A glutamine on a helix of the target, the phage-related tail component protein of Mannheimia haemolytica, sat among hydrogen-bonding groups from the starting nanobody's CDR2. Beside that helix, a target strand paired backbone to backbone with the binder. All structures and binding outcomes here were computational predictions, and none was measured.

Target sequence: MITVKFYGHLRKFGTDFRLEVKDTAEAIRALCSQLTGLRETLRDGIYKVRIGKQYLDASALEKGLFYCLKKGQTIHFTLLSKGRKAGVFSKLC

Starting nanobody: QVQLQESGGGLVQPGGSLRLSCAASGTDFSKLAMGWYRQAPGKERELVASISSSGITIYAESVEGRFTISRDNVKNTLYLQMNSLKPEDTAMYYCRDMTTNSWGQGTQVTVSS

Residues were numbered sequentially along each chain, without an antibody numbering scheme.

The first mutant combined Ser50→Arg and Ser52→Ala in CDR2. Both serines had hydrogen-bonded to that glutamine, target Gln34, with Ser52 using its backbone. Predicted affinity decreased sharply, and no reliable binding mode emerged. Arginine may have been too bulky beside Gln34, though the two mutations were not separated.

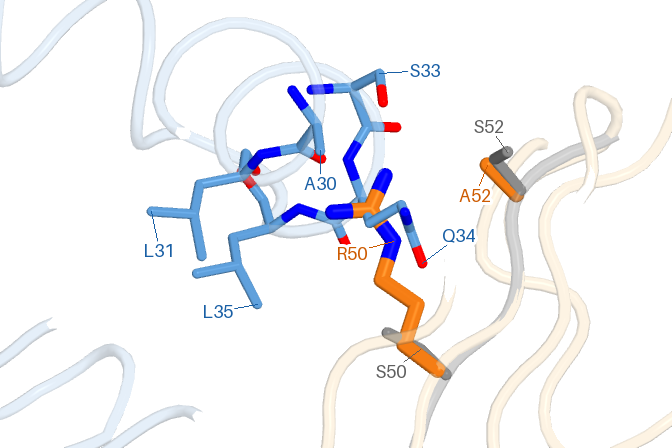
Ser50→Arg and Ser52→Ala overlaid on the earlier pose, with old side chains gray, new ones orange, and target residues, including Ser33, Gln34 and Leu35, blue. Here and below, any dashes link polar atoms that lie close in one sampled model; a bond that most other predictions lack is treated as absent in the text.

Thr57→Gln and Tyr59→Phe came next, also in CDR2. Thr57 had only grazed target Arg18, Leu19 and Glu20, while Tyr59 had paired its backbone with that of Arg18. This mutant outperformed the start in silico and became the current lead. Both new residues kept the old contacts, and binder Glu64 lost its contact with target Met1, so the contacts did not explain the gain.

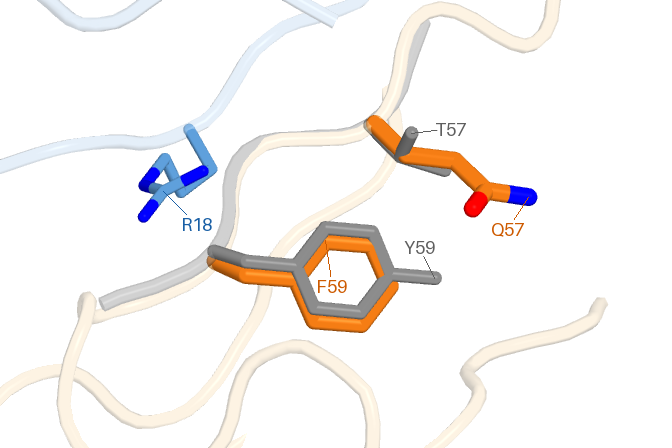
Thr57→Gln and Tyr59→Phe beside target Arg18.

Phe59→Ile replaced the ring at the position paired with target Arg18, and the mutant ranked lower than the current lead. The backbone hydrogen bond survived. An aromatic side chain may have supported this stretch of the binder better than a branched one, although no changed contact showed it.

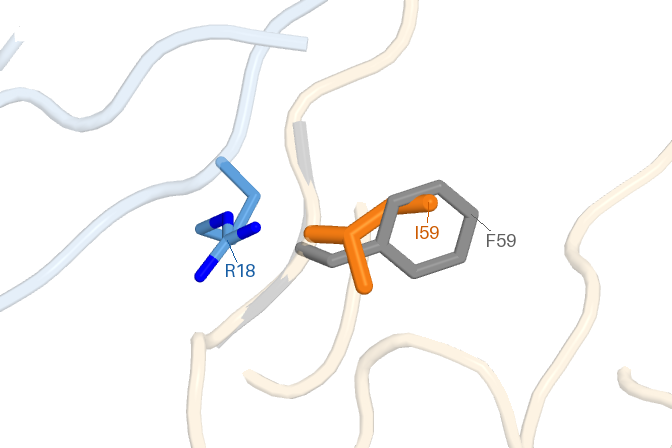
Phe59→Ile beside target Arg18.

Ile58→Glu and Phe59→Asp placed adjacent acids in CDR2. Ile58 had nestled against target Phe17, Leu19, Leu31 and Gln34, between strand and helix, and Phe59 had held the backbone pairing with Arg18. The result was a large predicted loss, with no dependable model of the complex. Burying a charge among hydrophobic residues is costly, which made Glu58 a plausible cause, but Asp59 could also have contributed.

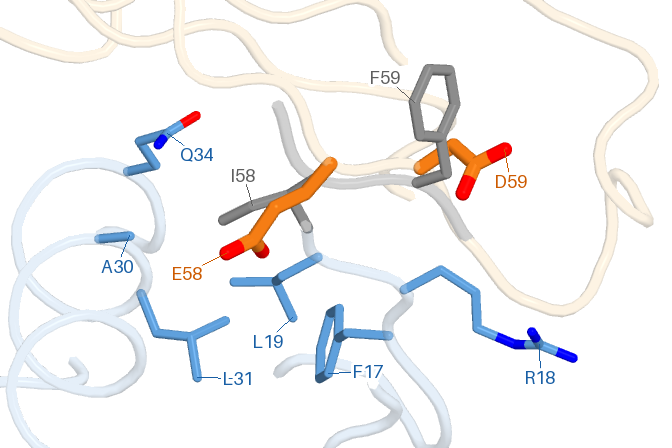
Ile58→Glu and Phe59→Asp overlaid on the earlier pose, with target Phe17, Arg18, Leu19, Leu31 and Gln34.

Ser50→Asp was paired with Ser52→Ile. In the current lead, Ser50 hydrogen-bonded to target Gln34, while Ser52 only brushed it. The mutant ranked far lower and could not be placed on the target with confidence. Either charge at position 50 or branched bulk at position 52 might have disturbed the fit around the glutamine.

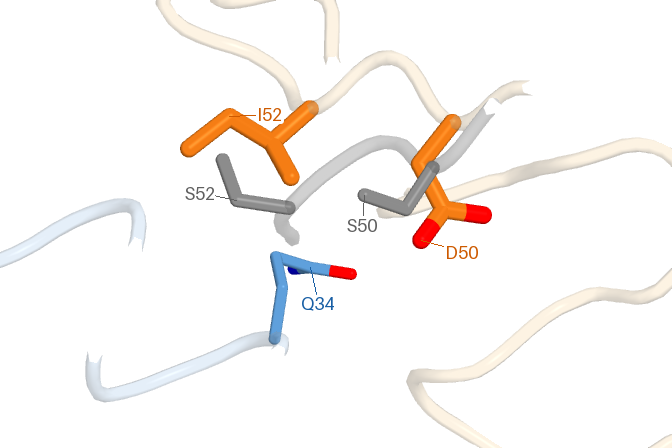
Ser50→Asp and Ser52→Ile around target Gln34.

Ile51→Phe and Phe59→Arg changed CDR2 residues whose backbones had bonded to target Gln34 and Arg18, respectively. Predicted affinity decreased. Arg59 kept its backbone pairing, but Phe51 scarcely reached Gln34. Elsewhere, binder Tyr37 gained a hydrogen bond to the Gln34 backbone, and binder Glu64 lost its salt bridge with Arg18. The new arginine may have competed for Glu64, or the larger residue at position 51 may have shifted the loop.

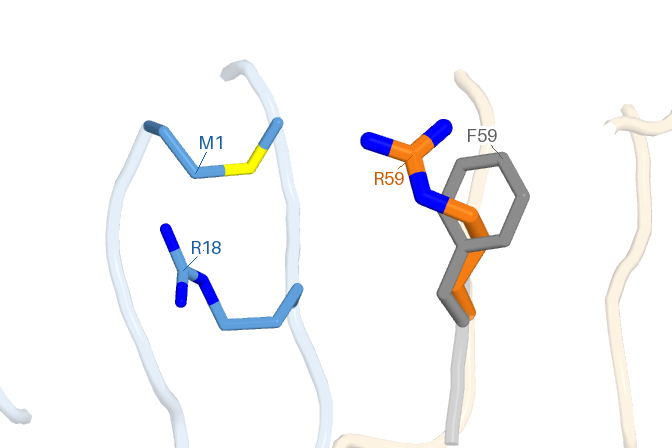
Phe59→Arg with target Met1 and Arg18.

Ile58→Tyr put an aromatic ring where isoleucine had met target Phe17, Leu19, Leu31 and Gln34. It underperformed by a wide margin in silico, leaving no trustworthy bound structure. Because this mutation came alone, it suggested that the space between strand and helix could not accommodate a large ring with a polar tip.

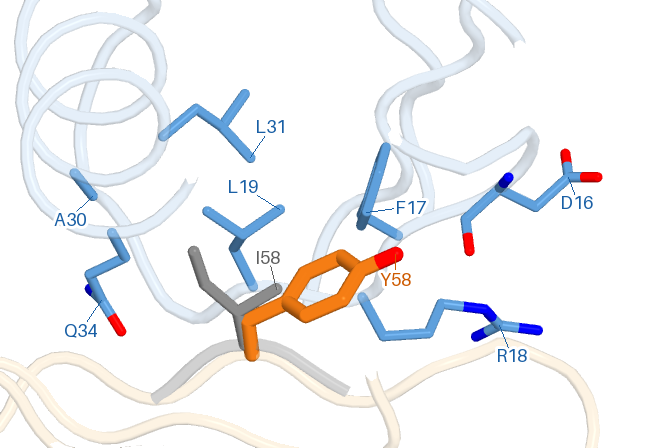
Ile58→Tyr overlaid on the earlier pose, among target Phe17, Leu19, Ala30, Leu31 and Gln34.

Ser52→Asp altered a residue in only glancing contact with target Gln34. Predicted affinity increased, making this mutant the current lead. Asp52 lay against Gln34 and hydrogen-bonded to it, and binder Glu64 regained its contact with target Met1. The short carboxylate probably engaged the glutamine more closely than serine had.

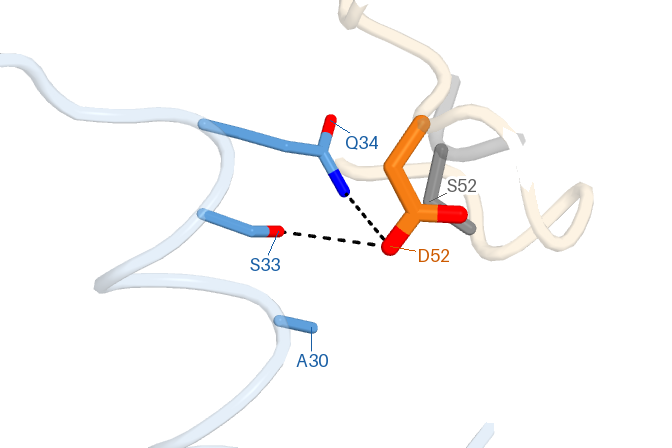
Ser52→Asp with target Ala30, Ser33 and Gln34.

In CDR3, Met98→Val shortened a residue that had rested on target Gln34 and hydrogen-bonded through its backbone to target Thr36. The mutant ranked higher and was carried forward. Val98 kept the Gln34 contact without the Thr36 bond, while binder Ile58 now also reached target Ala30. A smaller, less flexible side chain may have let the helix settle closer to CDR2.

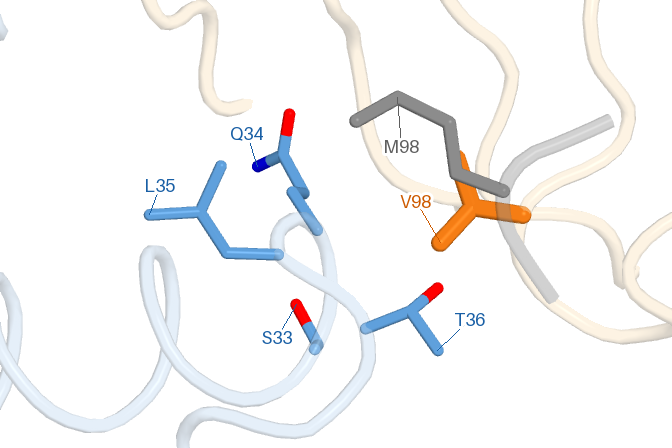
Met98→Val with target Ser33, Gln34, Leu35 and Thr36.

Ile56→Gln made a CDR2 position polar. The isoleucine had leaned on target Glu26 and Ala30, with its backbone bonded to Gln34. A predicted gain followed, and this became the current lead. Gln56 gave up Glu26, kept the other contacts and added a hydrogen bond to the backbone of target Glu20. That link plausibly outweighed the hydrogen bond that binder Asp52 lost to Gln34.

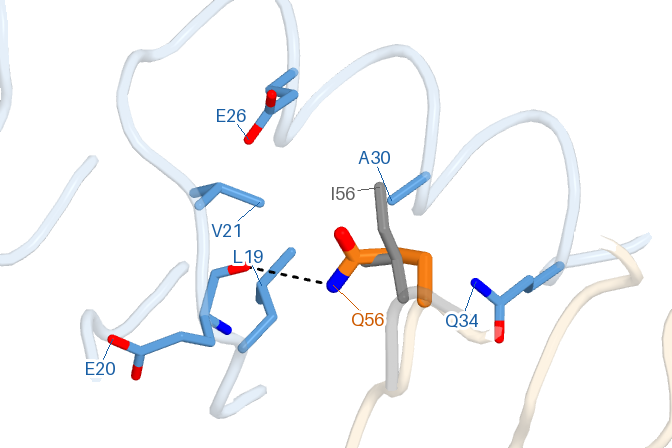
Ile56→Gln with target Glu20, Glu26, Ala30 and Gln34.

Ile51→Tyr enlarged a residue that had engaged target Gln34 through its backbone. The mutant underperformed the current lead in silico. The backbone bond persisted, and binder Asp52 even recovered its hydrogen bond to Gln34, so the contacts offered no explanation. Together with the earlier Phe51 mutant, this hinted that rings fitted poorly within the nanobody here.

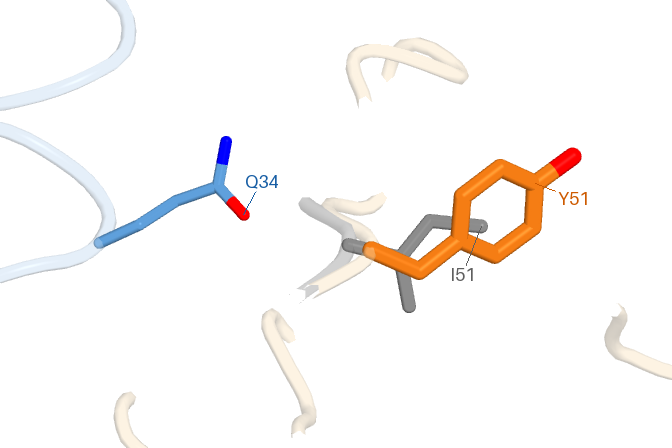
Ile51→Tyr near target Gln34.

Asp52→Gly and Gln57→Gly removed two side chains. Asp52 had pressed against target Gln34, whereas Gln57 had only skirted target Arg18, Leu19 and Glu20. The pair brought a predicted loss. Gly52 made little contact with Gln34, Gly57 stayed peripheral, and binder Gln56 came away from target Ala30. Reduced packing and a more flexible loop were both plausible causes.

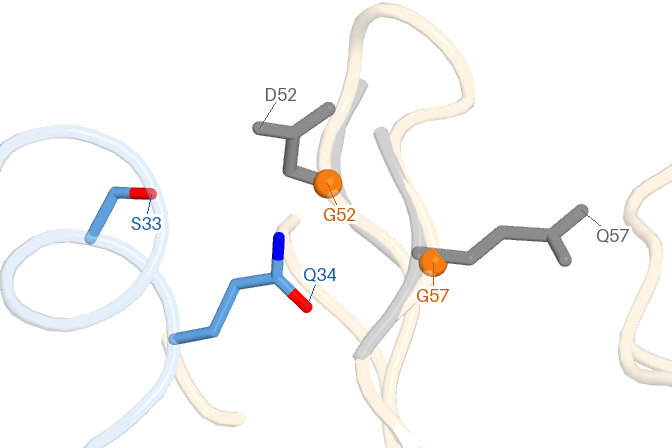
Asp52→Gly and Gln57→Gly with target Ser33 and Gln34.

Ile58→Thr was combined with Asn101→Trp in CDR3. Ile58 had by now been touching target Phe17, Leu19, Ala30, Leu31 and Gln34, while Asn101 had no consistent partner on the target. Predicted affinity decreased steeply, and the binding geometry became uncertain. A smaller, polar threonine would probably have filled the hydrophobic patch poorly, in keeping with the other mutants at position 58, but an effect of the tryptophan could not be excluded.

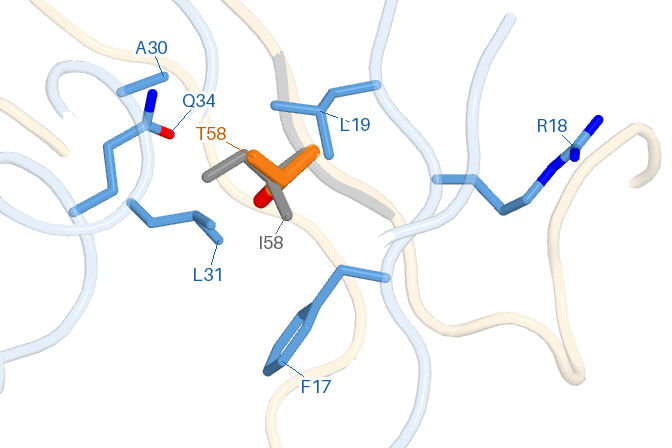
Ile58→Thr overlaid on the earlier pose, among target Phe17, Leu19, Ala30, Leu31 and Gln34.

Asp52→Glu lengthened the acid lying against target Gln34 by one methylene. The mutant ranked lower, even though Glu52 retained that packing and formed hydrogen bonds to target Ser33 and Gln34. These contacts did not account for the loss, which may have reflected the cost of ordering a longer side chain.

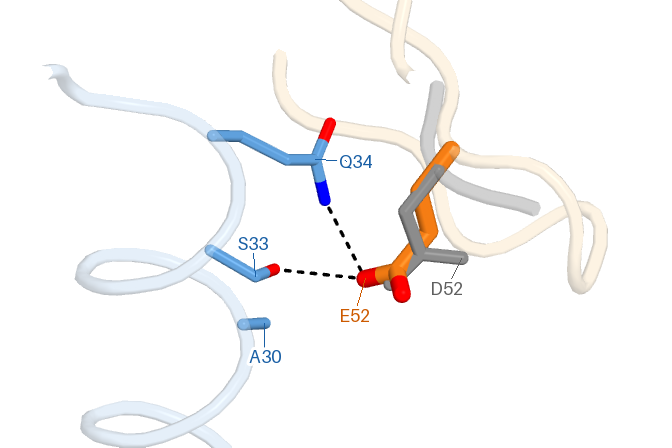
Asp52→Glu with target Ala30, Ser33 and Gln34.

Asn101→Asp added a charge at a CDR3 position with no lasting target contact. Predicted affinity was essentially unchanged, and the current lead kept its asparagine. Asp101 only grazed target Thr36, probably too far out on the rim for so similar a shape to matter.

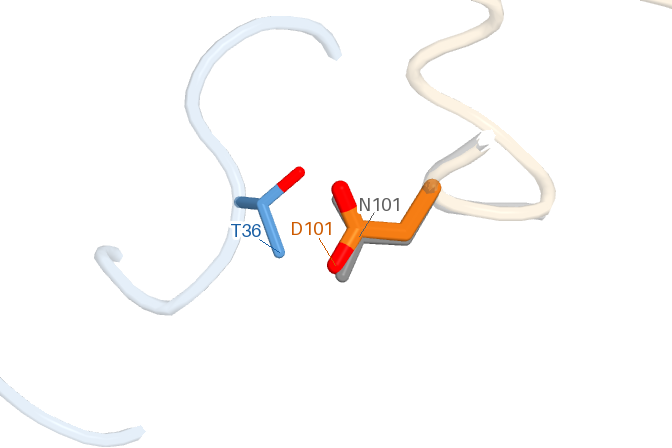
Asn101→Asp near target Thr36.

Ser50→Asp, this time alone, replaced a serine that both touched and hydrogen-bonded to target Gln34. The predicted loss was large, and no convincing complex was obtained. This mutation was therefore damaging even without its earlier partner, Ser52→Ile. Since mutants carrying either charge at position 50 had fared badly, the site probably needed a small, neutral side chain.

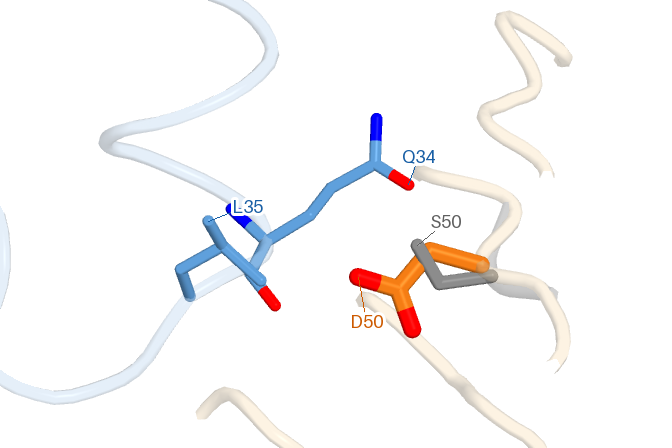
Ser50→Asp overlaid on the earlier pose, with target Gln34 and Leu35.

The best design overall carried Ser52→Asp, Ile56→Gln, Thr57→Gln, Tyr59→Phe and Met98→Val. It ranked far higher than the start, and its interface was predicted with confidence.

Final nanobody: QVQLQESGGGLVQPGGSLRLSCAASGTDFSKLAMGWYRQAPGKERELVASIDSSGQQIFAESVEGRFTISRDNVKNTLYLQMNSLKPEDTAMYYCRDVTTNSWGQGTQVTVSS

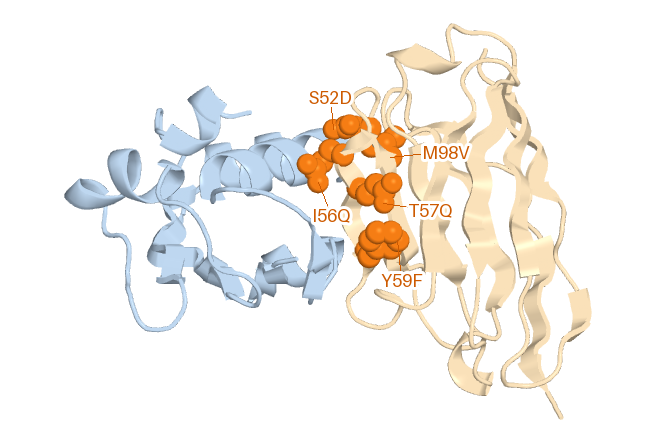
The whole final complex, with the target pale blue, the binder pale orange and the side chains that differed from the start as orange spheres.

The predictions favored a binder that surrounded target Gln34 and filled the hydrophobic patch beside it. Binder Ser50 and Ile58 appeared to carry the interface, the former offering a small hydroxyl to the glutamine and the latter an aliphatic side chain to target Phe17, Leu19, Ala30 and Leu31. Around them, the preferred binder residues were a short acid at 52, a glutamine at 56 that reached the target backbone, and a compact valine at 98, with Arg96 hydrogen-bonding to target Thr36. Along the target strand, binder Phe59 and Glu61 paired with the backbones of Arg18 and Asp16, Leu47 covered Phe17, and Glu64 formed a salt bridge with Arg18, although those framework positions were never varied.

The predictions weighed most heavily against charge at binder position 50 and against polar or bulky replacements for Ile58. They also disfavored rings at 51, a longer acid at 52, paired glycines at 52 and 57, and loss of the ring at 59. Extra hydrogen bonds alone were a poor guide to predicted affinity, since mutants that added them sometimes ranked lower.